The target was 4a-hydroxytetrahydrobiopterin dehydratase from Ignavibacteriota.

Target sequence: MSLLDKSELDKYSTEIKGWDFFDKKIFKEFVFKNFSDALSFTLQVGIESEKKDHHPDICLHSWNKVNITLSTHSQGGITKKDIELAKIIDEL

Starting minibinder sequence: GEEEEERARELKRIVKNAVRRARRIARNAKDEDAVNEIFNIVKEALSALEEVAKDEEEMEKYALILYNEVRDILRALARRQREEEEEEQ

Backbone model:
């Protein structure tokens, strides 16, 4: 699995809506009605990450907000693994 | 005081019971339905914690204990299921 080039990054940025592509990573902030929903979402993301053996940075903050940051550290940037997990996270 | 100690015991009981149930489900897991069952247990426990906790700080304390314990349970389950799939290959 290799780093996505500029053409691929442009393509995926239009496919996965709401994700910011910046500084060799992608991130999105999710907002929930309450703390319980945010925490439950955080748990769900963690489990999908474990299933794929690919682990985002997950930050629950401001009680009801969860920021998800994805990158492939071993490659130093964004790979298909990041895009695939982002798509899974969007469906939770 | 007595009320604070009693509330703390109830909060701990809610977490302990939820974690115990989650462990039993994970131990007996046959398919992916176990994950959904555990998520439902977590949601039920979070609701119970909200009813008993006096403020946001107390709610966060016990909810995070619940989260950490259940996360470990689910991570172990996910690893076991991956290993079983690899053995079938």
């Amino acid at each position: 699995m290799s780093l996505l080039d500029k053409s691929e990054l442009d393509k995926y940025s239009t496919e996965i809506k709401g994700w910011d592509f910046f500084d060799k990573k992608i991130f999105k902030e999710f907002v929930f009605k309450n703390f319980s929903d945010a925490l439950s979402f955080t748990l769900q993301v963690g489990i999908e990450s474990e299933k794929k053996d690919h682990h985002p940075d997950i930050c629950l903050h401001s009680w009801n907000k969860v920021n998800i940051t994805l990158s492939t550290h071993s490659q130093g940037g964004i790979t298909k693994k990041d895009i695939e997990l982002a798509k899974i996270i969007d469906e939770l | 005081g007595e009320e604070e100690e009693e509330r703390a015991r109830e909060l701990k009981r809610i977490v302990k019971n939820a974690v115990r149930r989650a462990r039993r489900i994970a131990r007996n897991a046959k398919d992916e339905d176990a994950v959904n069952e555990i998520f439902n247990i977590v949601k039920e426990a979070l609701s119970a914690l909200e009813e008993v906790a006096k403020d946001e700080e107390e709610m966060e304390k016990y909810a995070l204990i619940l989260y950490n314990e259940v996360r470990d349970i689910l991570r172990a389950l996910a690893r076991r299921q991956r290993e079983e799939e690899e053995e079938e290959q």

Every structure and every effect on binding reported here came from computation, not from experiment.

## Candidate 1: A63G

Binder A63, in helix 3, rested against target F35. The prediction was that the binder would bind better if given A63G. The glycine only grazed target F35 and L39, so no added contact explained the gain. Removing the methyl group may have let the helix settle more comfortably against these large side chains. The mutation was kept, and this candidate became the incumbent.

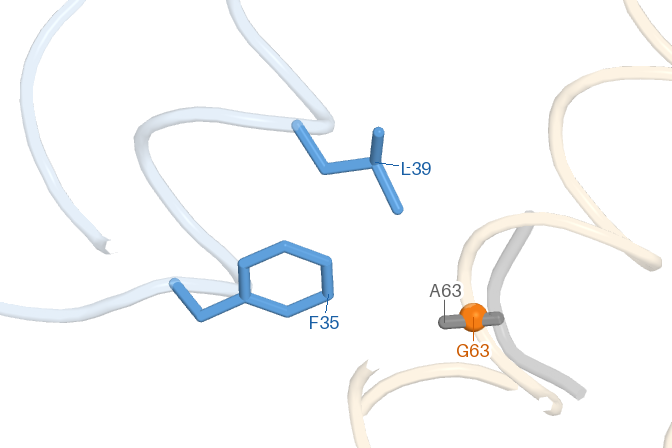
Binder mutation A63G beside target F35 and L39, with the old side chain in gray, the new one in orange and target residues in blue. Throughout, dashed lines are the polar contacts of just the one model drawn; a bond that most other predictions lack is treated as absent in the text.

## Candidate 2: E32D

Binder E32, in helix 2, had no lasting contact with the target. Predicted affinity was essentially unaltered by E32D. The aspartate also stayed clear of the target, and shortening the side chain while keeping its charge apparently mattered little. The incumbent was retained.

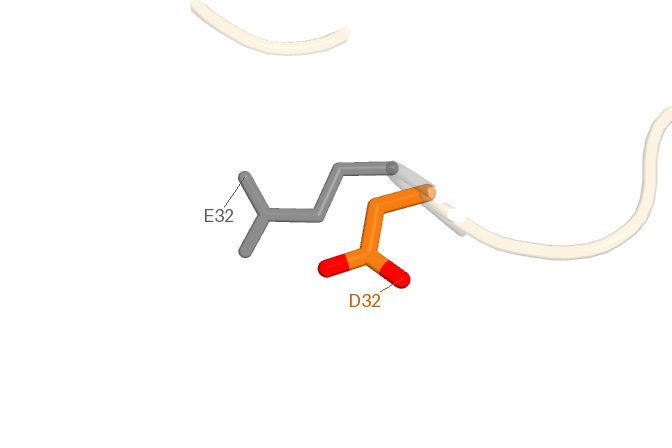
Binder mutation E32D, with no target residue near enough to be drawn.

## Candidate 3: G63V, Y67I and R75K

All three mutations lay in binder helix 3. G63 grazed target F35 and L39, Y67 lay against target L39, T42 and L43, and R75 formed a salt bridge with target E50. Built from the incumbent, the variant was predicted to be a far weaker binder and was discarded. It could not be placed reliably on the target. Valine may have crowded position 63, or isoleucine may have covered less surface than tyrosine, but the effects could not be separated.

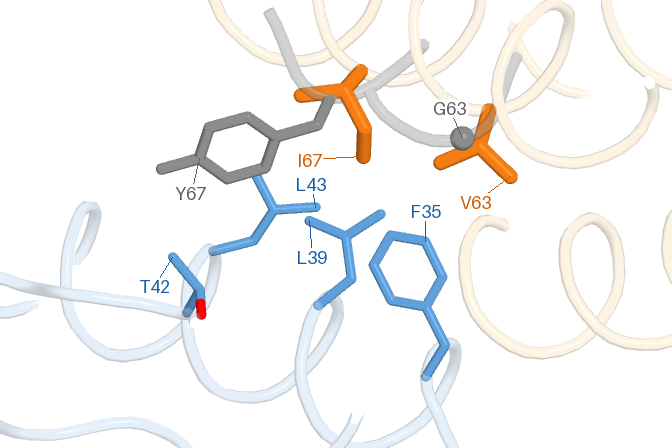
Binder mutations Y67I and G63V with target F35, L39, T42 and L43.

## Candidate 4: E60L

Binder E60, in helix 3, leaned on target F35. With E60L, predicted engagement with the target fell sharply, and the mutation was rejected. No dependable binding arrangement emerged. Leucine might seem a natural partner for phenylalanine, but glutamate can lay its methylene groups against a ring while keeping its charged tip in water. That combination may have mattered here, although no contacts were available to confirm it.

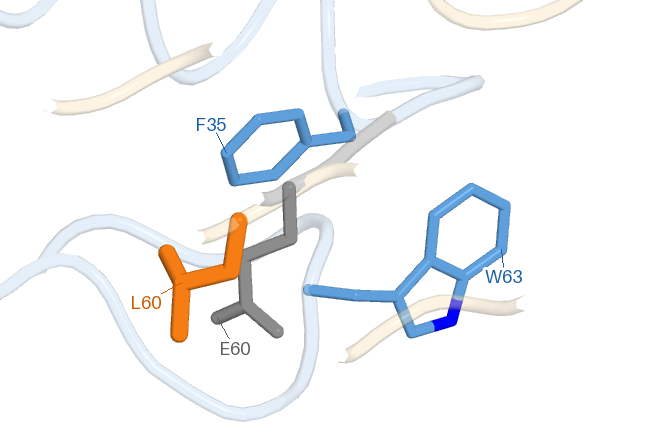
Binder mutation E60L with target F35 and W63.

## Candidate 5: E50N, A78W and R82D

Binder E50, in helix 2, hydrogen-bonded to target S36. In helix 3, A78 touched target E50, while R82 bound that glutamate through a salt bridge and a backbone hydrogen bond and also contacted target D53. Given these mutations, the binder was expected to bind far worse, and none was kept. Its position on the target became uncertain. R82D put a negative charge beside acidic target residues, and A78W added considerable bulk, but neither they nor E50N could be blamed individually.

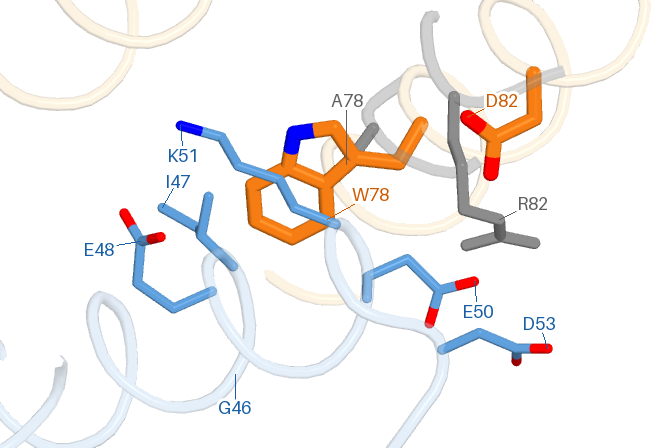
Binder mutations A78W and R82D, with the variant laid onto the earlier design's pose, near target I47, E50, K51 and D53.

## Candidate 6: V35Y

Binder V35, in helix 2, touched target I47. Predicted affinity improved with V35Y. The tyrosine kept the I47 contact and reached target K51, although binder R79 no longer rested against target E50. An aromatic ring can cover both an isoleucine and the hydrocarbon stem of a lysine, and this wider coverage probably accounted for the gain. The candidate became the incumbent.

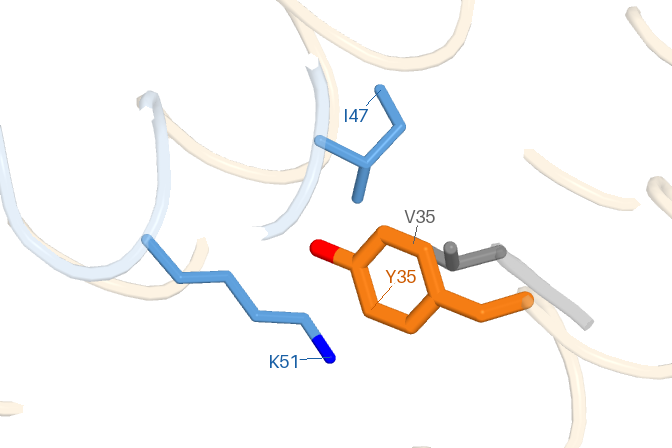
Binder mutation V35Y with target I47 and K51.

## Candidate 7: Y67A

Binder Y67 spanned target L39, T42 and L43 from helix 3. The Y67A variant was modelled as a much weaker binder than the incumbent and was set aside. Alanine still touched target L39 and L43 but lost T42. Elsewhere, binder L46 shifted from target S36 to L39, binder M59 left target W63, and binder L74 left target L43. These scattered changes suggested that the tyrosine both filled space and helped to seat the surrounding interface.

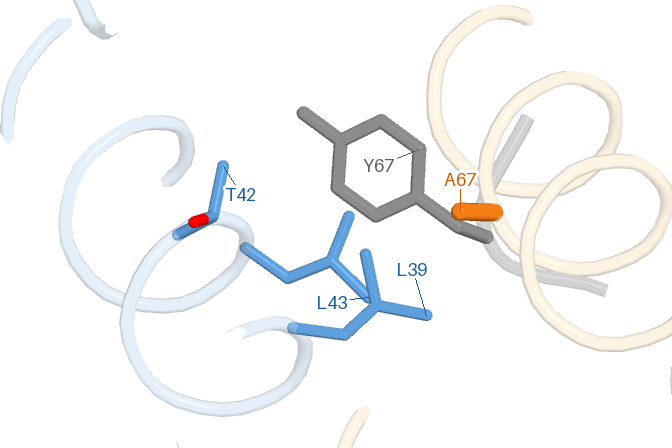
Binder mutation Y67A with target L39, T42 and L43.

## Candidate 8: E32L

In the incumbent that now carried Y35, binder E32 formed a salt bridge with target K51. Engagement was predicted to weaken greatly with E32L. The leucine made no persistent contact with the target. Since aspartate had been tolerated earlier, the likely cost was the loss of negative charge near the lysine, perhaps compounded by exposing a nonpolar side chain. Glutamate was retained.

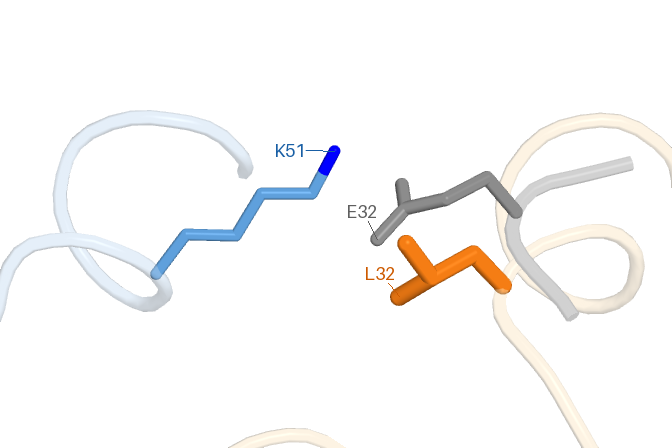
Binder mutation E32L with target K51.

## Candidate 9: M59Y

Binder M59, in helix 3, lay against target F35 and W63. If given M59Y, the binder was predicted to bind far worse. Tyrosine kept only the F35 contact. Binder E56 also lost target W63, and the hydrogen bond from binder E50 to target S36 disappeared, although binder L46 gained target L39. Flexible methionine probably fitted beside the aromatic residues in a way that a rigid ring could not. The incumbent was unchanged.

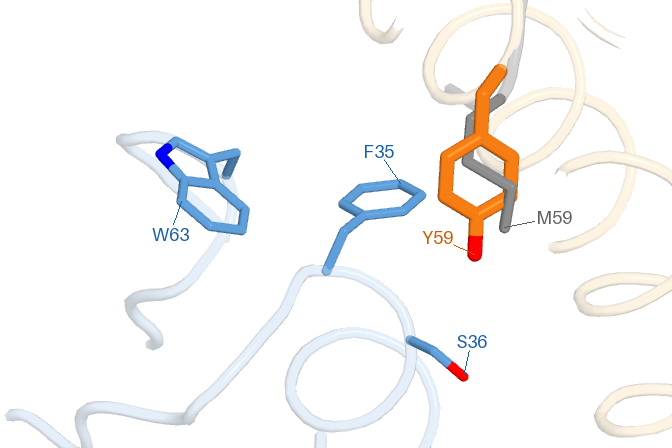
Binder mutation M59Y with target F35, S36 and W63.

## Candidate 10: Y67L

This mutation replaced the binder tyrosine covering target L39, T42 and L43 with leucine. Computed affinity was severely compromised, and Y67L was dropped. The variant had no trustworthy placement on the target. Together with the alanine result, this suggested that nonpolar character alone was insufficient and that the length or flat shape of tyrosine mattered.

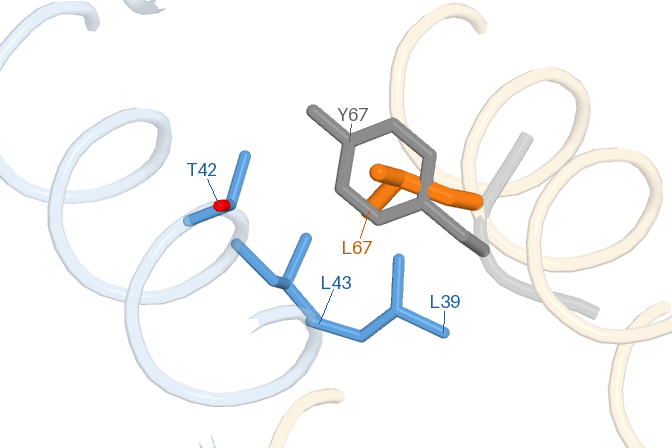
Binder mutation Y67L with target L39, T42 and L43.

## Candidate 11: E56D

Binder E56, in helix 3, rested on target W63. Relative to the incumbent, the E56D variant was predicted to be neither appreciably stronger nor weaker. Aspartate preserved the W63 contact, so the extra length of glutamate appeared unnecessary. The mutation was not carried forward.

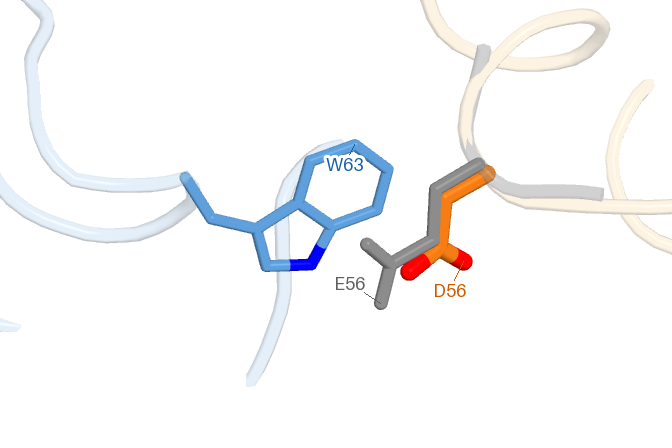
Binder mutation E56D with target W63.

## Candidate 12: E56Y

The same binder glutamate beside target W63 was next changed to tyrosine. Predicted engagement remained about steady. The ring touched target F35 as well as W63, but binder M59 lost its own contact with W63. The gain and loss may have cancelled, or this position may simply have contributed little. The incumbent kept E56.

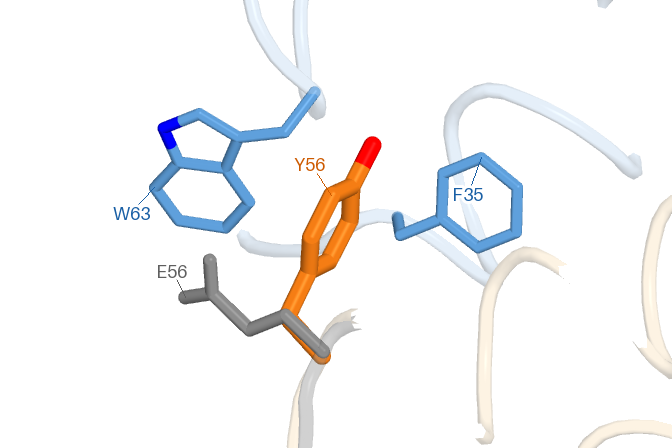
Binder mutation E56Y with target F35 and W63.

## Candidate 13: E50R, E60R and L74F

Binder E50 hydrogen-bonded to target S36, binder E60 leaned on target F35, and binder L74, in helix 3, contacted target L43 and I47. With all three mutations, the binder was expected to bind far worse, and the candidate was rejected. The model could not settle on a complex. Two charge reversals and a bulkier residue at position 74 were all plausible causes. The earlier E60L result made the loss of that glutamate a suspect, without establishing its role here.

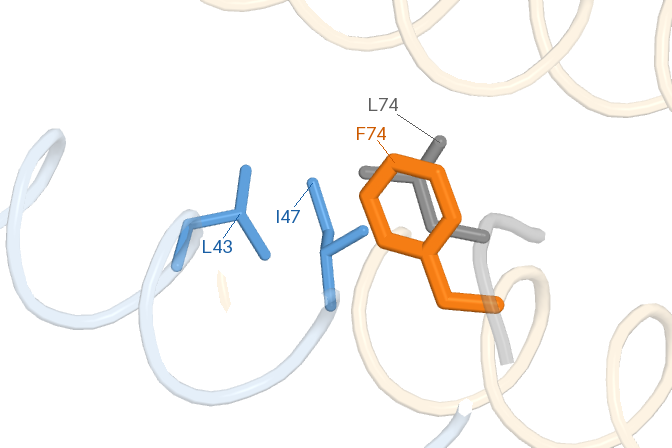
Binder mutation L74F with target L43 and I47.

## Candidate 14: R71M

Binder R71, in helix 3, only brushed target L43. Predicted affinity improved with R71M. Methionine settled against target G46 and E50, and binder L46 gained a contact with target L39. A glycine leaves a shallow hollow on a helix surface, which a flexible, uncharged side chain could plausibly fill without the cost of burying a charge. This candidate became the incumbent.

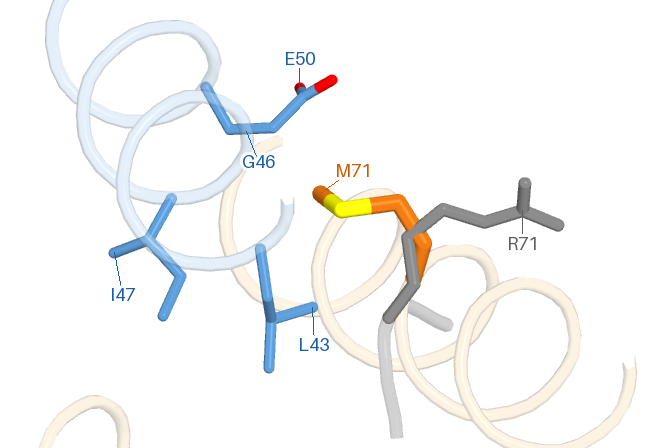
Binder mutation R71M with target L43, G46, I47 and E50.

## Candidate 15: E56F, M71K and A78R

In binder helix 3, E56 touched target W63, M71 lay against target G46 and E50, and A78 touched target E50. The triple variant was computed to be a far weaker binder than the incumbent and was not kept.

Binder F56 contacted target F35 and W63, and R78 added a hydrogen bond to the backbone of target E50, but K71 had no stable contact. Binder L46 moved from target L39 to S40 and binder V70 gained target L43, while the binder lost its E32 salt bridge and the M59 contact with target W63. Restoring a charge at position 71 was a plausible cause, given the R71M result, but it was not isolated.

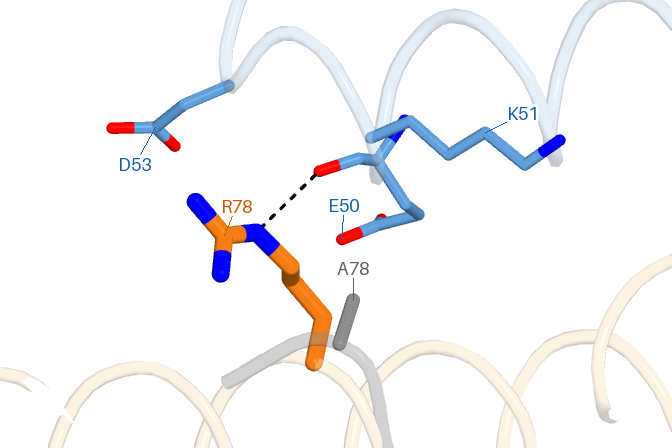
Binder mutation A78R with target E50, K51 and D53.

## Candidate 16: E56K

This mutation reversed the charge of binder E56, which rested on target W63. Modelled engagement stayed about the same. Lysine maintained the W63 contact, while binder F39 lost its contact with target L43. With aspartate, tyrosine and lysine each tolerated, position 56 appeared largely indifferent to size and charge. The incumbent was retained.

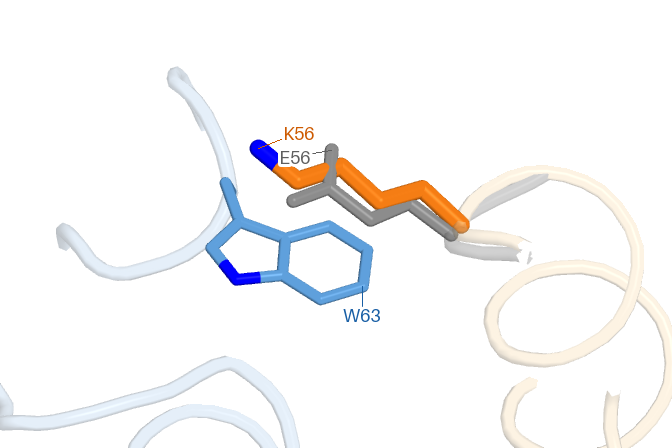
Binder mutation E56K with target W63.

## Candidate 17: I25V, L64R and L74I

Binder I25, in helix 1, made no sustained contact with the target. In helix 3, L64 touched target F35, and L74 touched target L43 and I47. Given these mutations together, the binder was predicted to bind better, and all three entered the incumbent.

V25 remained off the interface. R64 lay against target L60, a strand residue, and hydrogen-bonded to its backbone. I74 contacted target I47 and E50, while binder M71 picked up target L43. The new backbone bond and the rearranged nonpolar contacts were both reasonable explanations, but no single mutation could be credited.

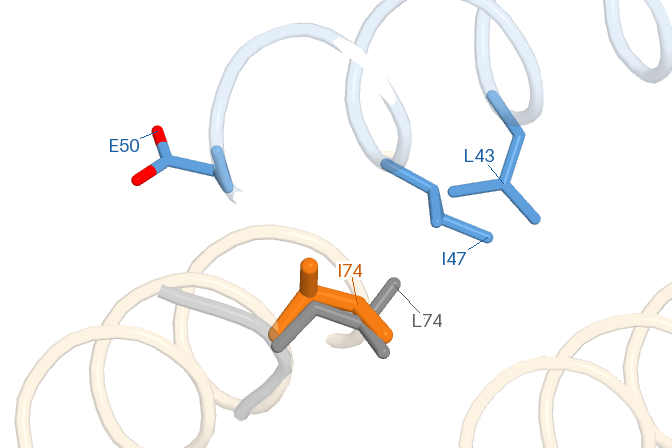
Binder mutation L74I with target L43, I47 and E50.

## Candidate 18: Y67I

Binder Y67 still covered target L39, T42 and L43 in the new incumbent. Predicted affinity was reduced by Y67I, now made alone. Isoleucine retained target L39 and L43 but missed T42, and binder R64 no longer lay against target L60. The penalty was milder than for alanine or leucine, though those were tested in an earlier incumbent. All three results suggested that smaller aliphatic residues could not match the ring's coverage, and tyrosine was kept.

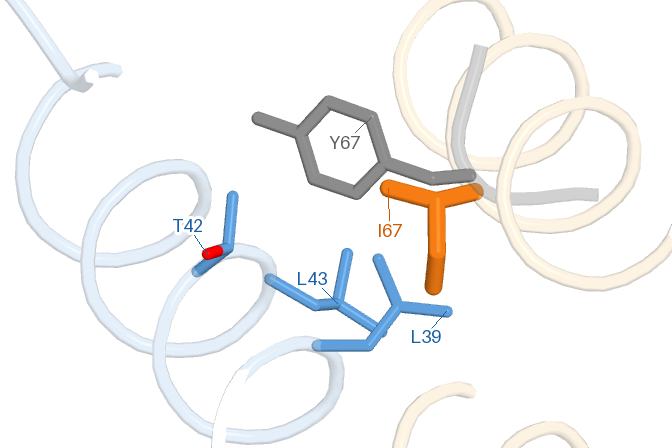
Binder mutation Y67I with target L39, T42 and L43.

## Candidate 19: E32D, F39Y and K61H

In binder helix 2, E32 formed a salt bridge with target K51, and F39 lay against target S40, L43 and Q44. Binder K61, in helix 3, had no consistent target contact. The variant was predicted to be about as strong a binder as the incumbent, which was retained. D32 only grazed target K51, Y39 kept target S40 and Q44 but lost L43, and H61 stayed off the interface. Unless the mutations offset one another, an acidic residue near K51 seemed sufficient without a firm salt bridge.

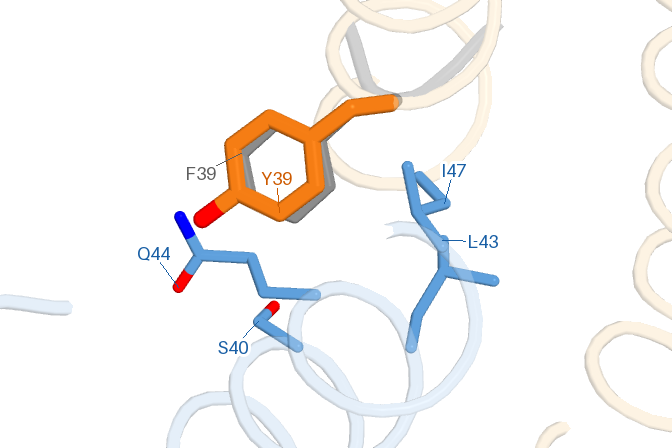
Binder mutation F39Y with target S40, L43, Q44 and I47.

## Final design and target preferences

Candidate 17 was the best design overall, carrying I25V, V35Y, A63G, L64R, R71M and L74I. It was predicted to bind far better than the starting design, and its interface was modelled with confidence.

Final sequence: GEEEEERARELKRIVKNAVRRARRVARNAKDEDAYNEIFNIVKEALSALEEVAKDEEEMEKYGRILYNEVMDIIRALARRQREEEEEEQ

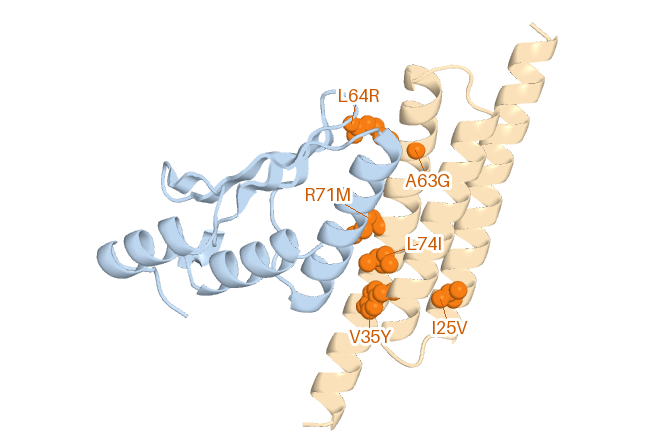
The final complex, with the target in pale blue, the binder in pale orange and side chains that differ from the start as orange spheres.

The predictions favored nonpolar coverage of the target's helical surface from L39 to I47 by binder helices 2 and 3. Tyrosine at binder position 67 was preferred over every replacement tried. Methionine at 71 suited the surface around target G46, and tyrosine at 35 covered target I47 and K51. Binder F39, V42, L46 and I74 completed this patch, although their individual contributions were not established.

Near target F35, the predictions favored glycine at binder position 63, methionine at 59 and glutamate at 60, while position 56 accepted varied side chains. An acidic residue at binder position 32 suited target K51. The best design also placed R75 and R82 against target E50, R64 against the backbone of target L60, and its own E50 against target S36, but none of these was tested alone.

The predictions argued against smaller aliphatic residues at binder position 67, tyrosine at 59, leucine in place of the glutamates at 32 and 60 and, less directly, a positive charge at 71. Added hydrophobicity or bulk was favored only where the side chain appeared to fit the target surface without displacing its neighbors.